# Recognizing a strand-rich surface of intraflagellar transport protein 122

A surface built from β-strands poses a chemical problem: a partner must satisfy exposed backbone groups, which demand precise geometry, while covering side chains that range from greasy to charged. The target here was such a surface, on the intraflagellar transport protein 122 homolog of Dreissena polymorpha, and the binder was a 90-residue miniprotein.

Target sequence: MLLCFAVYKCAVSPTGDRLYITSYYKNKLLTLARDGTLLATYSDPALEWPHGLHVTPAGQVLVCGHRPHTVLQVGWKGESKLATLATKKEGVMWPLSVCYSSTTSSIIVGLDWDNNILVFRVE

Starting binder: GSGLSAADIPGAPLRVSEPERIPISKAPAVSPEALIAVLVLIAEGRIEEKGMPVEEAVEKLESALERNPFSEAEVEAFRARIRLIKKKYQ

Folding the sequences together gives this model.
Amino acid sequence: MLLCFAVYKCAVSPTGDRLYITSYYKNKLLTLARDGTLLATYSDPALEWPHGLHVTPAGQVLVCGHRPHTVLQVGWKGESKLATLATKKEGVMWPLSVCYSSTTSSIIVGLDWDNNILVFRVE
Amino acid sequence: GSGLSAADIPGAPLRVSEPERIPISKAPAVSPEALIAVLVLIAEGRIEEKGMPVEEAVEKLESALERNPFSEAEVEAFRARIRLIKKKYQ
């Protein structure tokens, strides 16, 4: 079955040497080399049903856990969580997307079933 | 300072403020290109994950385009993405 649910997201590192892929059904973030070699698998309950994935210009990996209502930062090697940026306490509910705006130094999170976005200034 | 922040340091854990909750229609304080990217990703997820009809998802994107003070270049970029959504899901 070609991924007909089409929620697998892919993002490339700023140098192009790493590829990050979310696995919607397996609460995993995969990190691949340019040649397709699997470099790391990150697995975390806080990443269940990962939807949004974004790599900043500096190489920070941002990912949403749709079901656990989280926005995480994973290390550039794809091996560990560096931070939990936001949770339900901050109003994160069913996050579908995340991106970073260097112009405003902000992380922007899009939510399912909501006409609002959340904007977090990076300190 | 030199203007370095955690966002400029690849291995640094980021820290963020308390969030501002902004209606999409009033998000002029948000980067227009980032807002467009977020809106497109939400629309694609609603089509793919929730089964929203493509026409409804497009109507919501066009409504957002009309309600926000985008520049001419941003409007063109946004419309180009809407055309890609129509092509992808038909």
């Amino acid at each position: 079955m070609l991924l007909c649910f089409a929620v697998y997201k892919c993002a490339v590192s700023p140098t192009g040497d790493r590829l990050y892929i979310t696995s919607y059904y397996k609460n995993k973030l995969l990190t691949l080399a340019r040649d397709g070699t699997l470099l790391a698998t990150y697995s975390d309950p806080a990443l269940e049903w990962p939807h949004g994935l974004h790599v900043t210009p500096a190489g920070q990996v941002l990912v949403c856990g749709h079901r656990p209502h989280t926005v995480l930062q994973v290390g550039w090697k794809g091996e560990s969580k560096l931070a939990t940026l936001a949770t339900k306490k901050e109003g994160v509910m069913w996050p579908l997307s995340v991106c970073y705006s260097s112009t405003t130094s902000s992380i922007i999170v899009g939510l399912d079933w909501d006409n609002n976005i959340l904007v977090f200034r990076v300190e | 300072g030199s203007g370095l922040s955690a966002a400029d340091i690849p291995g640094a854990p980021l820290r963020v403020s308390e969030p501002e909750r902004i209606p999409i229609s009033k998000a002029p304080a948000v980067s227009p290109e980032a807002l467009i990217a977020v809106l497109v990703l939400i629309a694609e997820g609603r089509i793919e994950e929730k089964g929203m009809p493509v026409e409804e998802a497009v109507e919501k994107l066009e409504s957002a385009l009309e309600r926000n003070p985008f520049s001419e270049a941003e409007v063109e970029a946004f419309r180009a993405r809407i055309r890609l959504i129509k092509k992808k899901y038909q």

Every verdict on binding came from a predicted score for the interface, and the structures too were computed, not measured.

In the starting model, a binder loop ran past target Q60 and Q73, a short strand paired with target I117 and V119, and the first helix lay across target S97, I108 and G110. At each step, a script made several substitutions in the current lead, and the variant was compared with it.

## The extended loop and the short strand

Step 1 combined L14T with I22T, and the variant ranked worse than the start. Binder L14 had rested against target Q60 and Q73, while I22 had paired with the target's I117 backbone and covered its V119. Threonine offered less nonpolar surface at both sites, but no reliable pose emerged to show which mattered.

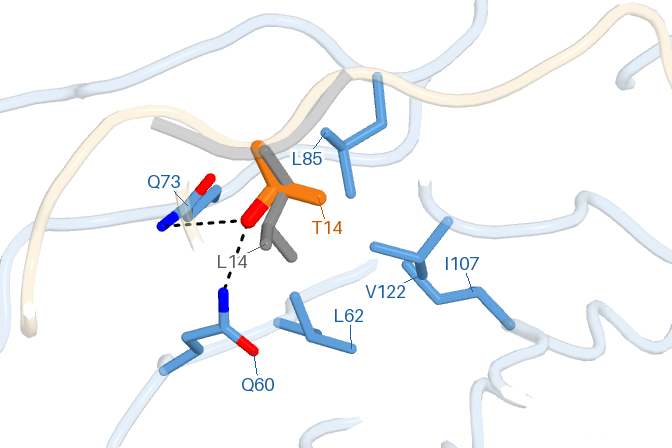
Binder L14T near target Q60 and Q73, with the old side chain gray, the new one orange and target residues blue. Only one of the repeated predictions is pictured each time, with dashes for its possible hydrogen bonds; the discussion ignores those that don't recur across predictions.

In step 2, L14K and E48G lowered predicted affinity. Lysine brought a charge to the leucine's site beside target Q60. Binder E48 had only grazed target F5, A6 and V7, but glycine may have loosened the helix. The complex could not be modelled with confidence.

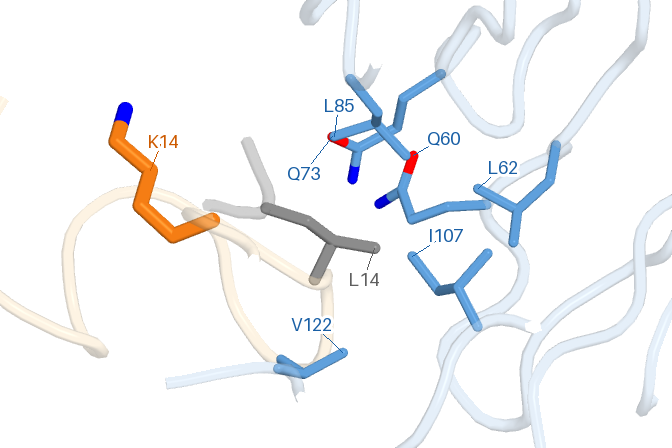
Binder L14K with target Q60, L62 and Q73.

Step 3, V16L with R46F, scored below the current lead. Binder V16 had nestled against target F120 and V122, where leucine might have fitted differently. Phenylalanine removed a positive charge from the fringe of target D112 and D114. Without a dependable pose, both explanations remained conjecture.

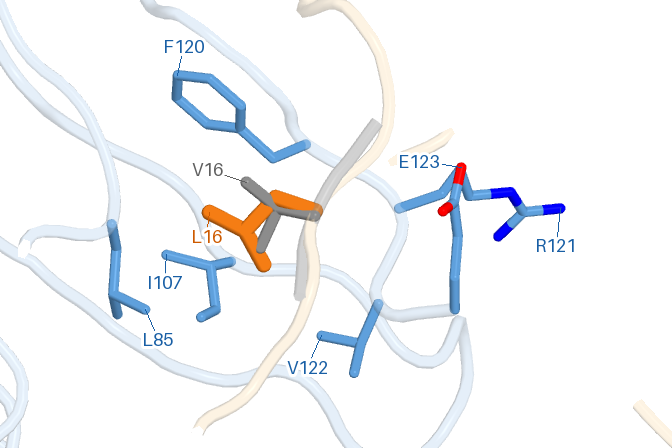
Binder V16L with target F120 and V122.

V16I and R46M, in step 4, also ranked worse and left the placement uncertain. Isoleucine kept valine's branching but added bulk beside target F120, and methionine again removed the charge near the target aspartates. The two positions had changed together both times, so their effects could not be separated.

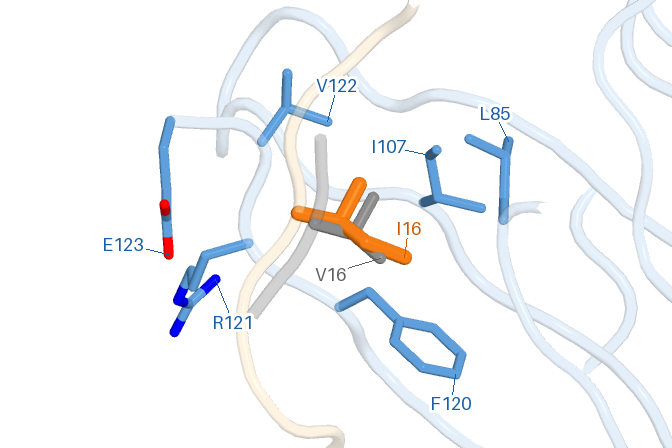
Binder V16I with target L85, F120 and V122.

Step 5 introduced L14E, E18F and E33F, and predicted affinity fell. The two original glutamates had merely brushed target V119 and T103, so the new rings had little established contact to build on. Charging position 14 may also have been costly, though no trustworthy pose was available to check.

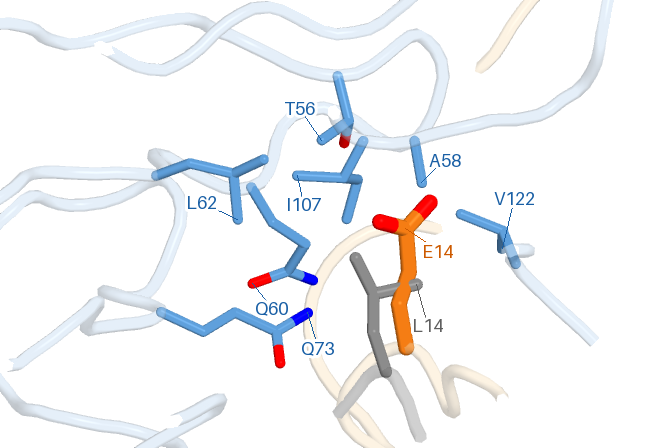
Binder L14E with target Q60, L62 and Q73.

## The helix and its polar end

With R15K and L41Y, step 6 scored below the current lead. Binder R15 had bonded to target E123 through its backbone, which lysine could equally supply. That made the bulky tyrosine, replacing a leucine against target S97, the likelier cause, although the binder's position was unresolved.

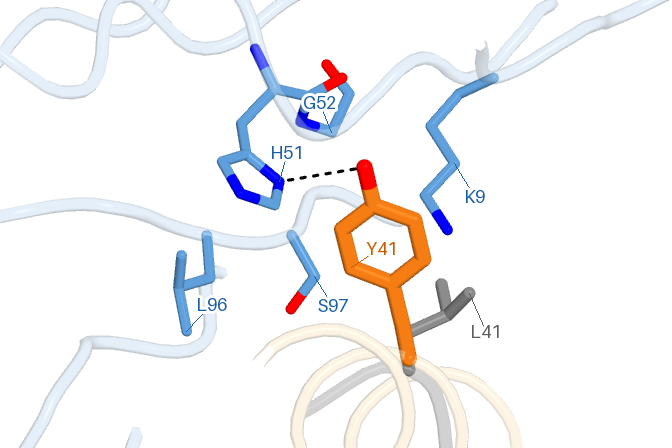
Binder L41Y with target K9, H51 and S97.

Step 7 paired L41I with R46L and ranked worse, again without a credible pose. Isoleucine moved the branch point toward the backbone, perhaps spoiling the fit on target S97. Leucine at 46 could form no side-chain hydrogen bonds with the target loop from L111 to D114.

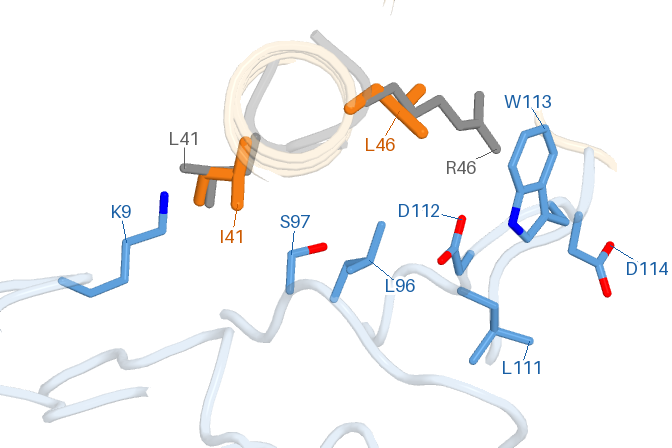
Binder R46L and L41I with target S97, D112 and D114.

Predicted affinity was lower for step 8, which made A29P, L35I and K50E. Binder A29 and L35 had lain lightly against target T104 and I117, whereas K50 had formed a salt bridge with target D112 and leaned on its W113. Reversing that charge plausibly caused repulsion, but the modelling settled on no clear arrangement.

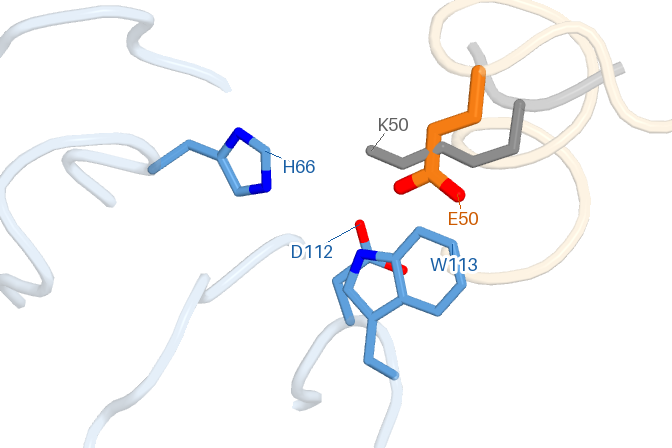
Binder K50E with target H66, D112 and W113.

Step 9 brought A29D, E49I and K50R, scored above the start and became the current lead. The pose shifted. Binder D29 and I49 had no steady partners, the hydrogen bond from E49 to target Y24 was gone, and R50 lay on target N115 instead of bridging to D112. Elsewhere, binder E33 gained a hydrogen bond to target S101, and A34 replaced V30 and V38 against target I108. These exchanges did not clearly explain the gain or single out one substitution.

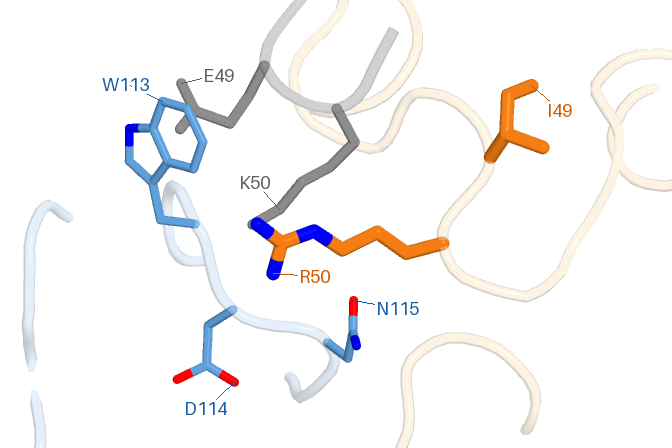
Binder K50R and E49I near target W113, D114 and N115, with the old binder laid onto the new pose.

## The strand edge and the helix face

Step 10 added I22N, A34I and L41W to this lead, and predicted affinity was far lower. Asparagine withdrew nonpolar cover from target V119. The other substitutions enlarged residues already in contact, A34 with target I108 and L41 with target L96 and G110. Crowding was plausible, but no reliable structure confirmed it.

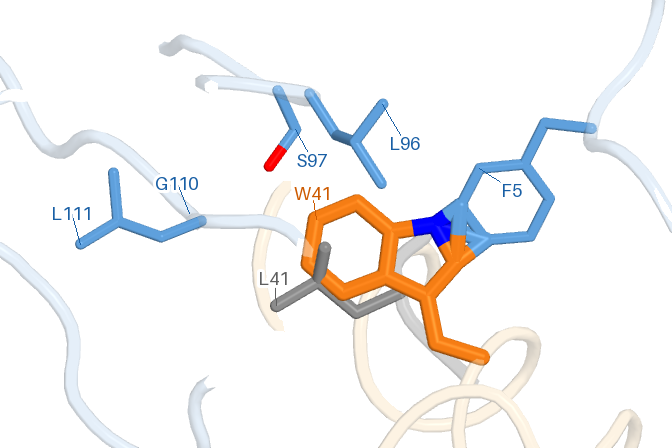
Binder L41W with target L96, S97 and G110.

I22H, E44R and R50D ranked far worse in step 11, with no convincing pose. Histidine put a polar ring beside target V119. Arginine replaced a glutamate that had hydrogen-bonded to target Y8, next to the positive K9, and aspartate replaced the arginine on target N115, near the acidic D112 and D114. Either reversal could have brought like charges together.

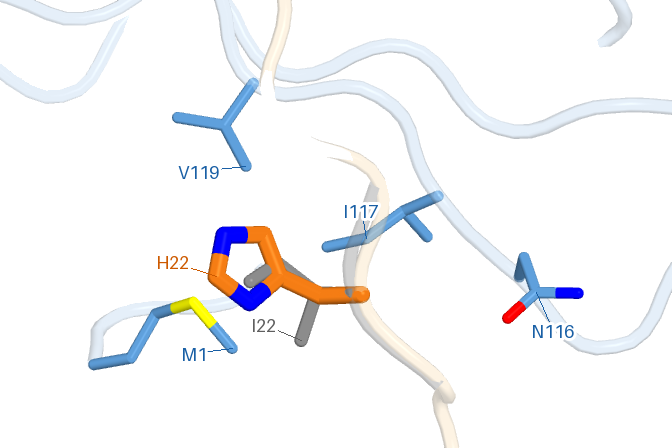
Binder I22H with target I117 and V119.

Step 12, I24P with I42Q, scored far above the current lead and replaced it. Proline, which has no amide hydrogen, gave up isoleucine's backbone bond to target N115 and barely met the surface, though it may have stiffened the loop. Binder I42 had lacked a steady contact in the previous lead, whereas Q42 lay on target G110 and hydrogen-bonded to the target's L111 backbone. An amide probably suited this exposed main chain, but neither substitution was tested alone.

The pose shifted again. Binder V30 returned to target I108, while S31 and A34 took over from E33 at target S101.

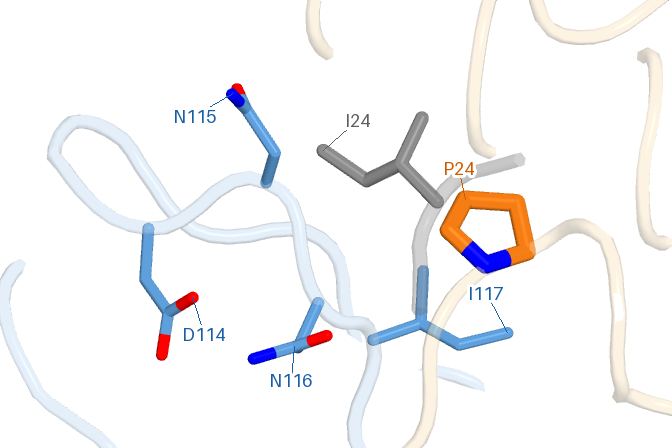
Binder I24P with target N115, N116 and I117.

For step 13, S25A, L41N and E48D gave far lower predicted affinity. Position 25 had no steady contact in either form. Binder L41 had covered target K9, H51, G52 and S97, but asparagine made only a hydrogen bond to K9. The shorter D48 lost glutamate's salt bridge to that lysine and its contact with target V7, and binder V38 slipped off target S97 and V109. New polar contacts elsewhere apparently could not compensate.

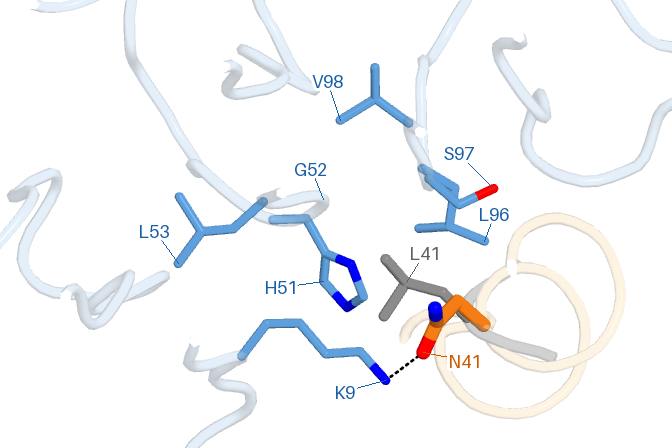
Binder L41N with target K9, H51, G52 and S97.

## The loop anchors and the central patch

Step 14 made A7N, V16Q and V38N and ranked worse. The backbone bonds from binder positions 6, 7 and 9 to target Q60 disappeared. Q16 exchanged contact with target V122 for packing and a hydrogen bond at target L85. N38 gained hydrogen bonds to target S97, I108 and G110 but lost valine's packing on the target's V98 and V109. The new bonds may not have repaid the cost of stripping water from these amides.

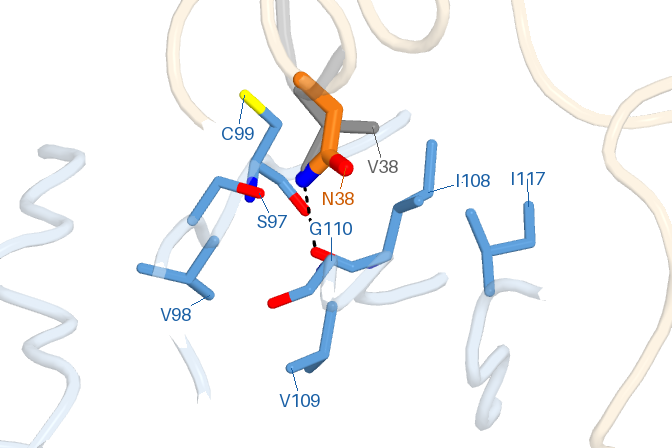
Binder V38N with target S97, V98, I108 and G110.

L14T and I49V, in step 15, scored level with the current lead, which was retained. Threonine kept the backbone bond to target Q73, hydrogen-bonded to both target glutamines, and touched the target's L85 and V122. Valine stayed on target Y24 but no longer reached its H51. The tolerance for T14 pointed toward I22T as the liability in step 1, though the backgrounds differed.

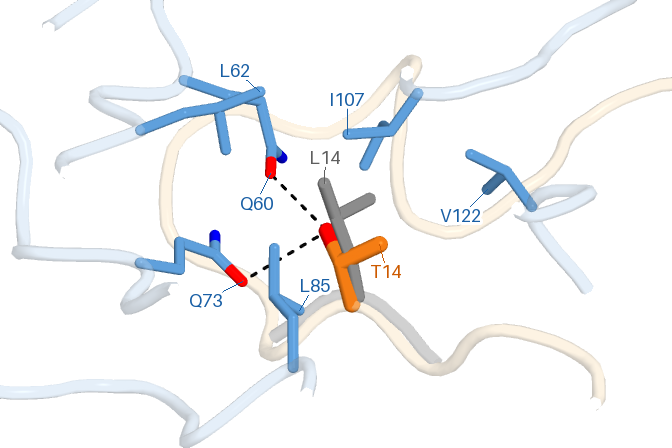
Binder L14T with target Q60, Q73, L85 and V122.

Predicted affinity dropped far below the current lead's with P23F and L35I in step 16. F23 gained a backbone bond to target N116, which proline had only skimmed, while I35 lost leucine's faint contact with target I117. Binder S31 lost its bond to target S101, and V38 its packing on target S97 and V98. Removing a rigid proline or placing a β-branched residue in the helix may have disturbed the binder's seating.

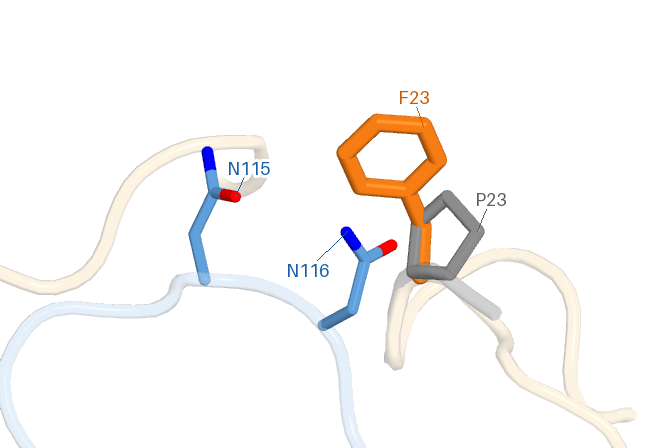
Binder P23F with target N115 and N116.

Step 17, comprising E20N, L41A and R50F, ranked worse. N20 preserved the backbone pairing with target V119, but alanine scarcely reached the patch around target H51 and S97 that leucine had filled. F50 lay against target H66, D112 and W113 without arginine's salt bridge to D112. Either loss could have accounted for the result.

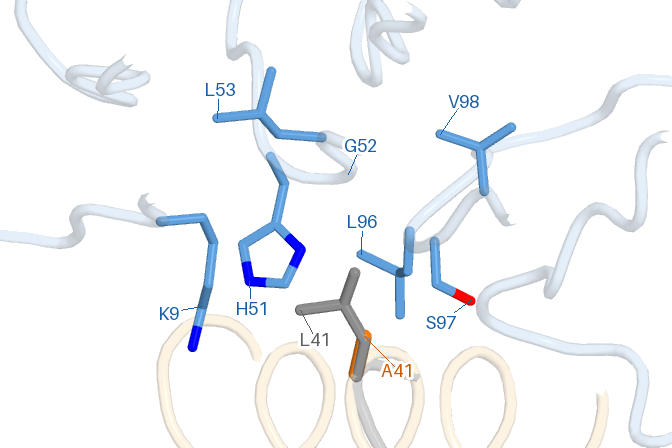
Binder L41A with target K9, H51 and S97.

## What the surface favors

The best design was the lead from step 12, which carried A29D, E49I, K50R, I24P and I42Q and had far higher predicted affinity than the start, with a confidently modelled interface.

Final binder: GSGLSAADIPGAPLRVSEPERIPPSKAPDVSPEALIAVLVLQAEGRIEIRGMPVEEAVEKLESALERNPFSEAEVEAFRARIRLIKKKYQ

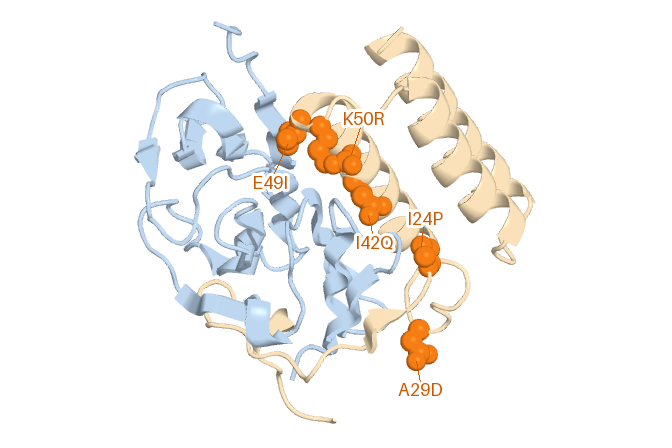
The final complex, with the target pale blue, the binder pale orange and side chains that differ from the start as orange spheres.

The predictions favored an extended binder segment that bonded through its backbone to target Q60, Q73, I117, V119, R121 and E123, with nonpolar V16 against target F120 and I22 over target V119. Position 14 accommodated leucine or threonine, and the best design had prolines at 23 and 24.

On the helix, they favored compact aliphatic residues: V38 across the target's S97 and I108 strands, and L41 beside target H51. Around these lay complementary polar groups. Binder Q42 and R46 bonded to the backbone of the target loop beginning at L111, E44 and E48 paired with target K9, and R21 and R50 paired with target D114 and D112, respectively.

Since substitutions always came in groups, the cautions were inferences. The predictions disfavored replacing binder L41 with anything tried, putting polar residues at 22 or 38, losing the arginine at 46, and placing an acid at 50 beside the target's aspartates.